The target is the CRISPR-associated endonuclease Cas2 from Roseomonas marmotae: MYVLITYDVEARRTRRFHKLLSRYLVQEQNSVFGGEMTNATLLRLHRELAKIARDDDRVFQVIAENRHNVAVSLLCKSDTNATLRNVAHDHHIKNNMVL

The starting binder is a nanobody (VHH) of 126 residues: QVQLQESGGGLVQAGGSLRLSCAASGNFYYPYPVGWYRQAPGKERELVASINSLGDTYYADSVKGRFTISRDNAKNTVYLQMNSLKPEDTAVYYCAASLRIIFNPRLFYESDVDYWGQGTQVTVSS

Predicted structure:
């Protein structure tokens, strides 16, 4: 399955979340991580998140059953006056090969 | 589309038991947080019990020791076992699921709910 996880925590705590999520997922942006994993791996990640989170933290996630049902894109400009362009994004596929 | 289907409601005498079921249809890949809410006539809807993805549970004080929430991951079903029922337990019971990661099931707010069941009536007669 494809999983996207985002968090909005205090600045002093973001480093721990980043370090943890980088073990499982690919960083797309600050506090935005995505990639493929099994249900069992996702539950392991939830247990580790619970160890670093405060009780009142609520982490956002998006789950898709099949990676092929998900289009992942970066929208970029070449300069301040350029139109927003879709940039091909293949590293999710490459990271998906990490067993 | 994800849908939640409650069952197991009905009429029961005080001191009796009922087991509510909340079966999820659709694509549930992991055990989402689930809460049972109830709404009695003329009252606001209240959280009765909840369970997070890790199996941690919360119970409202009014039902502690009488109600038990549990999950069968193989069936994508959450249960509410209700024992020692009182007339005050009479309400429409709703199951609710969230797509958020909720670490403390006590902090399962209505604003976190992404899916609601249709509700099932529980009536406890004296």
């Amino acid at each position: 399955m494809y999983v996207l996880i985002t968090y909005d925590v205090e600045a002093r705590r973001t480093r721990r979340f980043h370090k943890l999520l980088s073990r499982y997922l690919v960083q797309e942006q600050n506090s935005v991580f995505g990639g493929e994993m099994t249900n069992a791996t996702l539950l392991r990640l939830h247990r580790e998140l619970a160890k670093i989170a405060r009780d009142d933290d609520r982490v956002f996630q998006v789950i898709a059953e099949n990676r092929h049902n998900v289009a992942v894109s970066l929208l970029c400009k070449s300069d301040t006056n350029a139109t927003l362009r879709n940039v091909a994004h293949d590293h999710h596929i490459k990271n998906n090969m990490v067993l | 589309q994800v849908q939640l289907q409650e069952s197991g409601g009905g009429l029961v005498q005080a001191g009796g038991s009922l087991r509510l079921s909340c079966a999820a249809s659709g694509n549930f890949y992991y055990p989402y947080p689930v809460g049972w809410y109830r709404q009695a006539p003329g009252k606001e809807r209240e959280l009765v019990a909840s369970i997070n993805s890790l199996g941690d549970t919360y119970y409202a004080d009014s039902v502690k020791g009488r109600f038990t929430i549990s999950r069968d991951n193989a069936k994508n079903t959450v249960y509410l076992q209700m024992n020692s029922l009182k007339p005050e337990d009479t309400a429409v019971y709703y199951c609710a699921a969230s797509l958020r990661i909720i670490f403390n099931p006590r902090l399962f707010y209505e604003s976190d709910v992404d899916y609601w069941g249709q509700g099932t009536q529980v009536t406890v007669s004296s």

The site on the target comprises a helical face (N39 to A50), a loop rich in aspartate (A53 to D57) and a strand (R58 to A64), with M1 and E65 nearby. The binder's CDR1 lies over helix and strand, its CDR2 touches the helix, and its CDR3 follows the strand toward the loop. Numbering is sequential along each chain rather than by an antibody scheme.

All structures and binding effects here come from computation, not measurement. Each variant is compared with the parent sequence, the best design up to that point, and only a predicted gain replaces it.

## Variant 1: L54R/F103H

L54R/F103H gives a large predicted loss. In the parent sequence, binder L54 rests against target H46 and R47, while binder F103 covers target L49, A50, A53, D57 and V59. The variant cannot be placed reliably. An arginine beside target R47 or a polar ring on a mostly nonpolar patch could each be responsible.

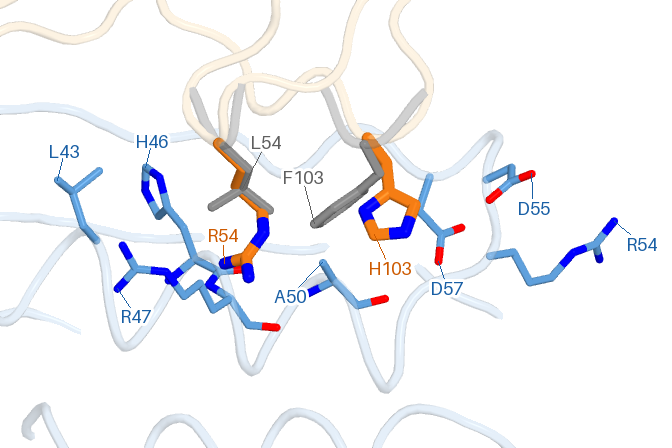
L54R/F103H is laid onto the parent's pose near target H46, R47 and A50, with old side chains gray, new ones orange and target residues blue. Throughout, dashed lines are the polar contacts of just the one model drawn; the text counts only contacts that most of the models share.

## Variant 2: I101T

I101T alone causes a large predicted loss. Binder I101, in CDR3, contacts target H46, V59 and Q61 and pairs its backbone with that of V59. Threonine leaves no dependable pose. It is also branched, but smaller and polar, which suggests that nonpolar bulk matters here.

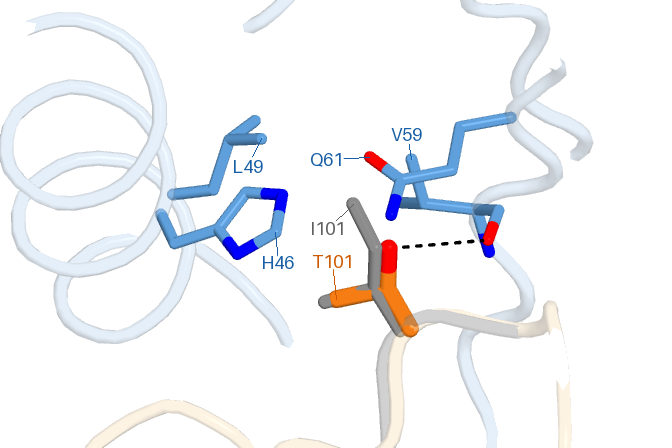
I101T is shown with target H46, L49, V59 and Q61.

## Variant 3: P33A/D112S

A large predicted loss follows P33A/D112S, and the binding mode becomes uncertain. Binder P33 has no consistent target contact, whereas binder D112 forms a salt bridge with target R58. Removing that charge is a plausible cause, though losing proline could also loosen CDR1.

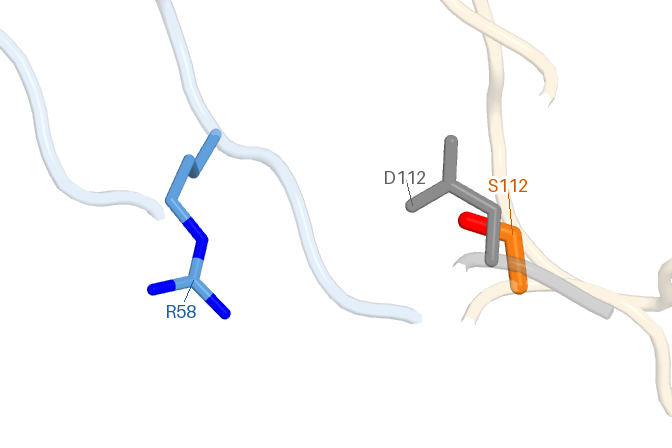
D112S is shown beside target R58.

## Variant 4: L99N/N104H/Y109D

L99N/N104H/Y109D brings a predicted loss. The original CDR3 residues meet target Q61 (through a backbone hydrogen bond), D55 and R58, respectively. Without a trustworthy model of the new complex, the loss cannot be traced to any one of them.

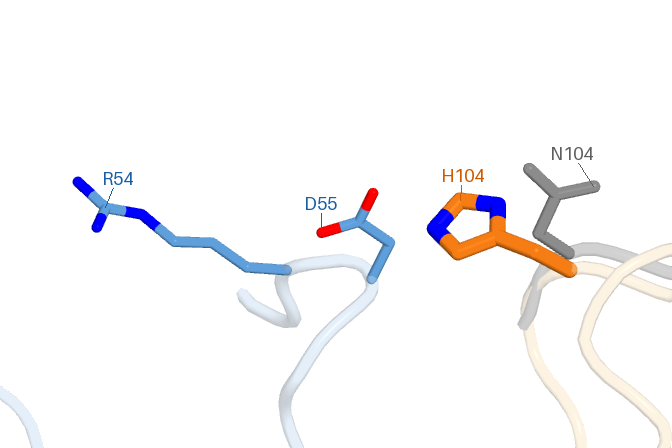
N104H is shown with target R54 and D55.

## Variant 5: N27E/P31M/I101R

For N27E/P31M/I101R, the predicted loss is large, and no reliable pose emerges. Binder N27 hydrogen-bonds to target E65, which a glutamate might repel, and binder P31 touches target L43. I101R puts a charge where threonine was already disfavored, but its share is not isolated.

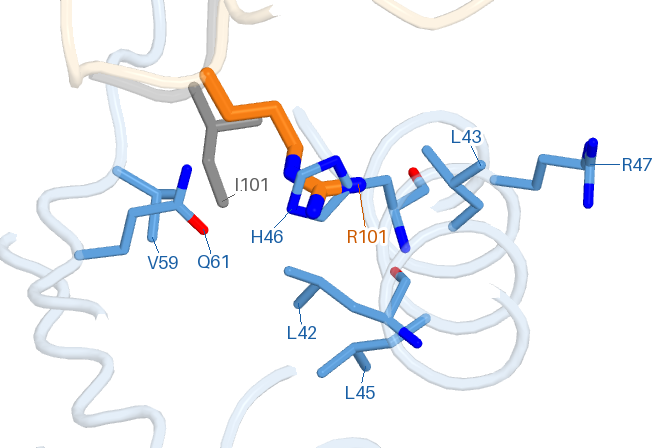
I101R is laid onto the parent's pose among target L42, H46, V59 and Q61.

## Variant 6: Y30Q

Y30Q yields a predicted gain and is carried forward. The CDR1 tyrosine lies against target L42, H46, Q61 and I63 and hydrogen-bonds to Q61. Glutamine instead hydrogen-bonds to target N39 and touches L43.

Binder P31 takes over the contacts with target L42 and I63, and its backbone bonds to Q61. A few contacts elsewhere disappear, so the benefit probably comes from reseating the loop as a whole.

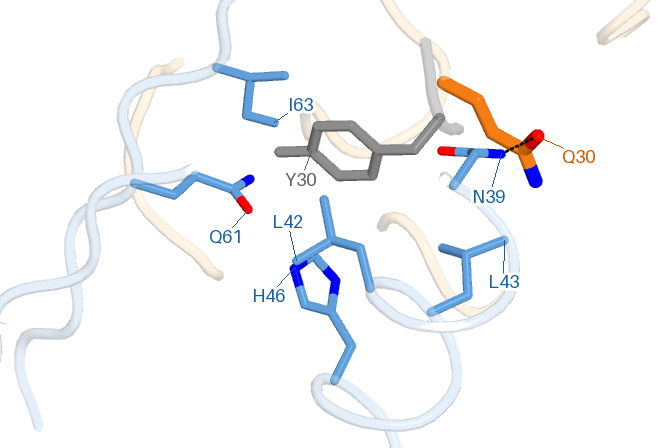
Y30Q is shown with target N39, L42, L43, H46, Q61 and I63.

## Variant 7: P31F/D114N

P31F/D114N produces a predicted gain, and both mutations join the parent sequence. Binder F31 keeps proline's contacts and also reaches target M1, N39, L43 and H46, while binder F28 gains target M1, I63 and A64. Binder position 114 makes no lasting contact in either form. Fuller coverage of a largely hydrophobic patch is the likely explanation, although the mutations are not tested separately.

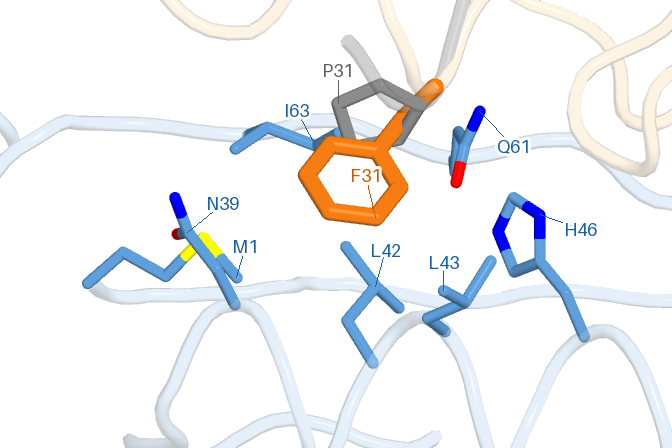
P31F is shown among target M1, N39, L42, L43, H46 and I63.

## Variant 8: F103Y/L107R

With F103Y/L107R comes a predicted loss. Tyrosine touches the same target residues as phenylalanine (L49, A50, A53 and V59), and binder R107 adds a salt bridge to target D55. A hydroxyl on that nonpolar surface may cost more than the new charge pair returns.

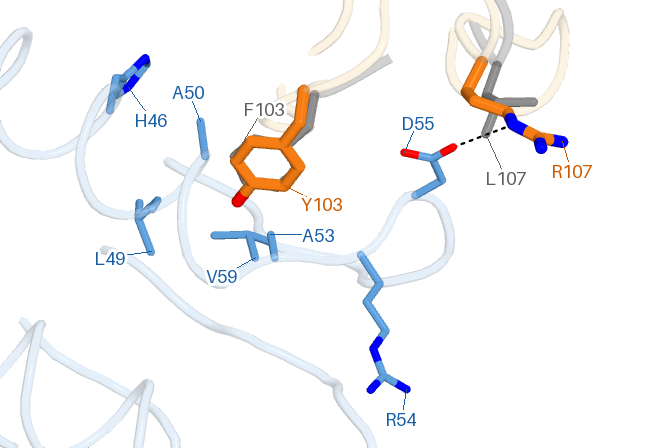
F103Y/L107R is shown with target L49, A50, A53, D55 and V59.

## Variant 9: L99F/I101Q

L99F/I101Q results in a predicted loss. Both backbone hydrogen bonds to the target strand survive, but binder residue 99 loses its contact with target F60, and residue 101 its contact with target H46. Backbone pairing seems to need support from well-fitted side chains.

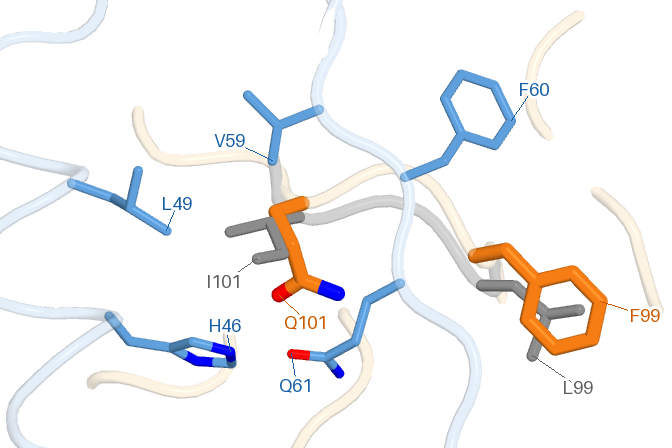
L99F/I101Q is shown with target H46, V59, F60 and Q61.

## Variant 10: Y32L

Y32L leaves predicted binding about the same and is not kept. Binder Y32 lies on target Q61 and I63, whereas leucine only grazes Q61. New contacts between binder N27 and target E65 may compensate, or the ring may simply contribute little.

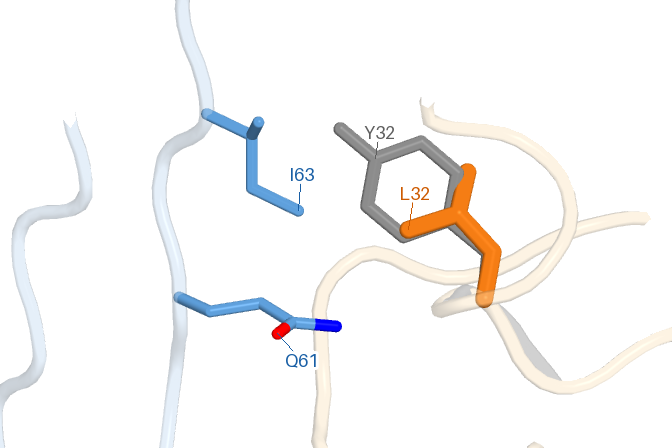
Y32L is shown beside target Q61 and I63.

## Variant 11: S53H/D112Q

S53H/D112Q leads to a large predicted loss, with no convincing placement. It replaces the CDR2 serine that hydrogen-bonds to target H46 and the aspartate that pairs with target R58. Either could explain the result.

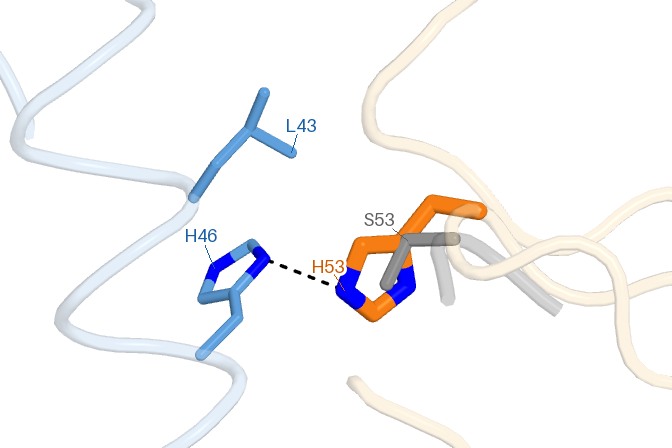
S53H is shown with target L43 and H46.

## Variant 12: F103Y

On its own, F103Y gives a predicted loss, so it could account for variant 8 without L107R. The ring still meets target L49, A50, A53 and V59, though binder N104 loses its packing against target D55. None of those four side chains can hydrogen-bond to a hydroxyl, which may be why phenylalanine is preferred.

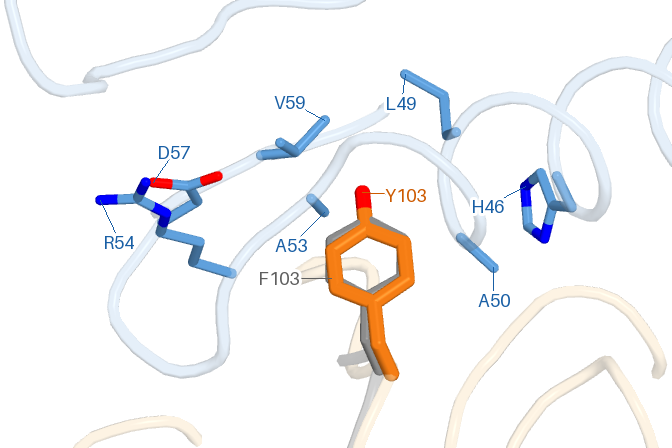
F103Y is shown among target L49, A50, A53 and V59.

## Variant 13: L54I/F103L

The outcome of L54I/F103L is a predicted loss. Binder I54 retains target H46 and R47, but L103 falls short of target V59, and binder L99 loses its backbone bond to target Q61. Shape appears to matter beyond hydrophobicity, at one or both positions.

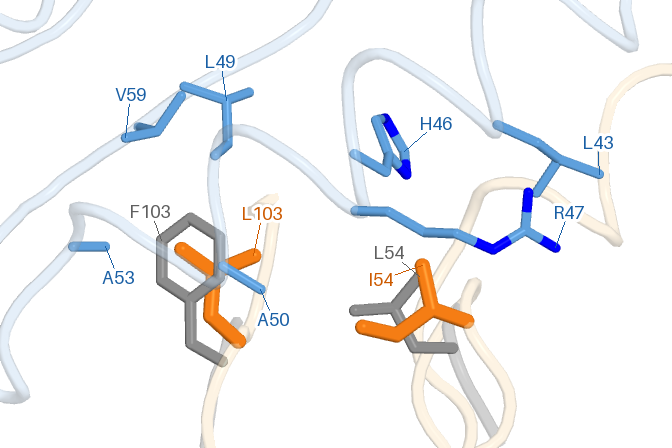
L54I/F103L is shown with target H46, R47, L49, A50, A53 and V59.

## Variant 14: Y32N/S53L/L107Y

Y32N/S53L/L107Y incurs a large predicted loss. Binder L53 touches target L43 and H46 but cannot make serine's hydrogen bond. Binder N32 leaves the strand to bond with target H46, binder F28 loses target M1, I63 and A64, and Y107 stays on target D55. The disturbance around target H46 and in CDR1 is the likelier cause.

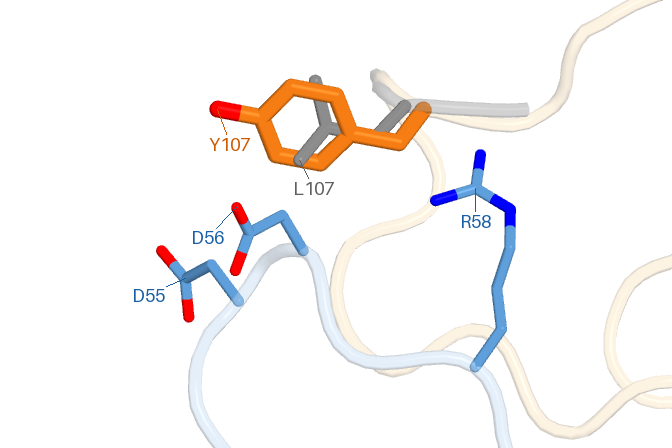
L107Y is shown with target D55, D56 and R58.

## Variant 15: F28G/Y29F/G55D

F28G/Y29F/G55D gives a predicted gain, and all three mutations are carried forward. Binder F28 contacts target M1, I63, A64 and E65, while glycine only brushes I63. Binder positions 29 and 55 have no stable target contact before or after. Elsewhere, binder R100 gains hydrogen bonds to the backbone of target D55 and D57, but these also appear in variants 8 and 12. The contacts do not explain this gain.

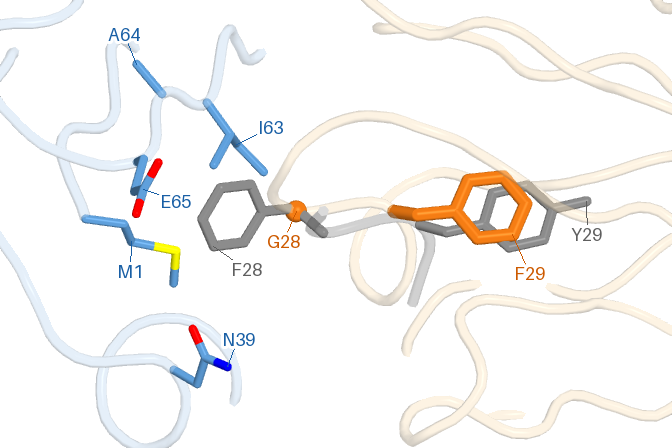
F28G/Y29F is shown with target M1, N39, I63, A64 and E65.

## Variant 16: L107V

L107V makes essentially no predicted difference, so leucine stays. Both side chains touch target D55, and binder N104 picks up a hydrogen bond to it. This position seems to tolerate a smaller residue.

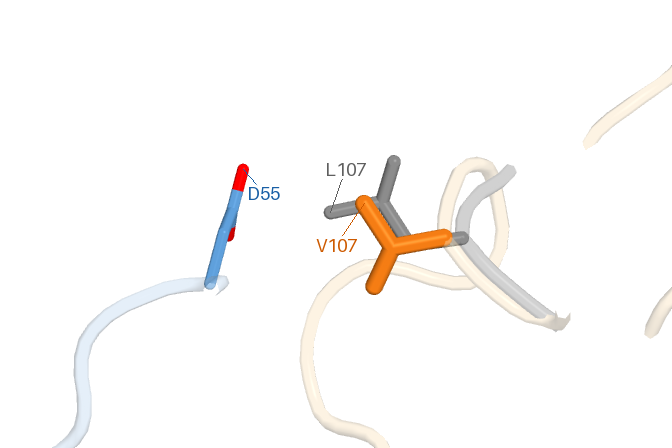
L107V is shown beside target D55.

## Variant 17: Q30S/F31Y

Q30S/F31Y causes a predicted loss. Binder residue 30 makes only marginal contact in either form. Y31 keeps most of phenylalanine's partners but loses target H46, and binder Y32 loses target Q61. The hydroxyl may fit poorly in this hydrophobic patch, though serine could contribute.

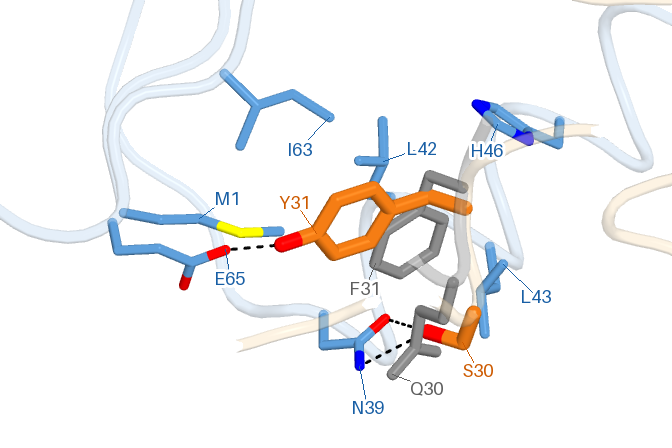
Q30S/F31Y is shown with target M1, N39, L42, L43, H46 and I63.

## Variant 18: S53Y

The single mutation S53Y brings a large predicted loss. Tyrosine leans on target H46 without serine's hydrogen bond, and binder L54 loses its contact with that histidine. Together with variants 11 and 14, this suggests that position 53 needs a small hydrogen-bonding side chain.

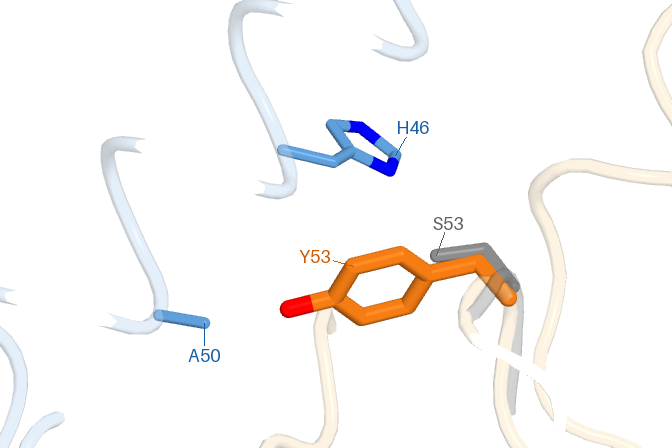
S53Y is shown with target H46 and A50.

## Variant 19: F31L/E110L

Predicted binding is about unchanged by F31L/E110L, and the parent sequence stands. Binder L31 reaches the same target residues as F31 and keeps the backbone bond to target Q61, while position 110 has no consistent contact. An aromatic ring is apparently not essential at position 31.

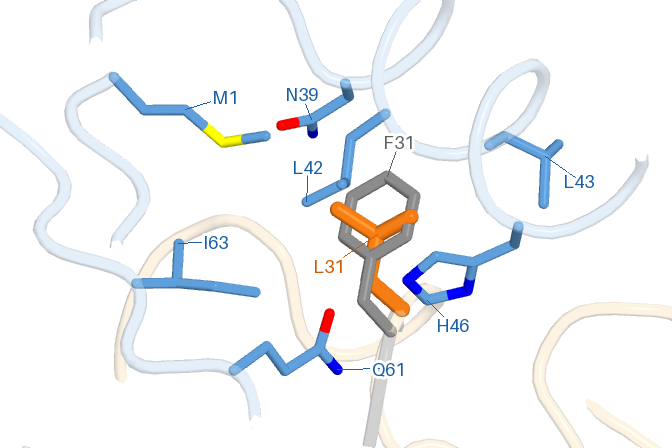
F31L is shown among target M1, L42, L43, H46, Q61 and I63.

## The resulting design

The best design is variant 15, which carries F28G/Y29F/Y30Q/P31F/G55D/D114N and shows a large predicted gain over the start, with a confidently modelled interface.

Its sequence is: QVQLQESGGGLVQAGGSLRLSCAASGNGFQFYPVGWYRQAPGKERELVASINSLDDTYYADSVKGRFTISRDNAKNTVYLQMNSLKPEDTAVYYCAASLRIIFNPRLFYESDVNYWGQGTQVTVSS

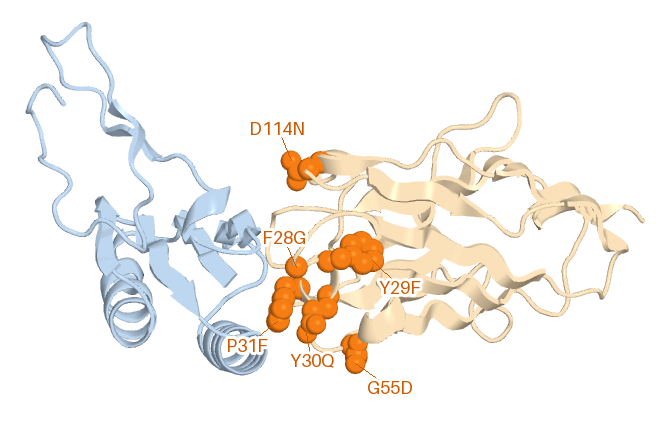
The final complex is shown with the target pale blue, the binder pale orange and side chains that differ from the start as orange spheres.

## What the target wants

The predictions favor three nonpolar anchors on the binder: phenylalanine or leucine at 31, between the target's helix and strand; isoleucine at 101, against target H46, V59 and Q61; and phenylalanine at 103, on target L49, A50 and A53. Binder residues 31, 99 and 101 also hold the target strand through backbone hydrogen bonds, and glutamine is preferred to tyrosine at 30.

Among polar contacts, they favor serine at binder position 53, facing target H46, and probably aspartate at 112, facing target R58, although D112 is never mutated alone. Binder positions 32 and 107 accept smaller nonpolar residues. The predictions argue against bulk at 53, polar side chains at 101, and an added hydroxyl at 103 or, less certainly, at 31.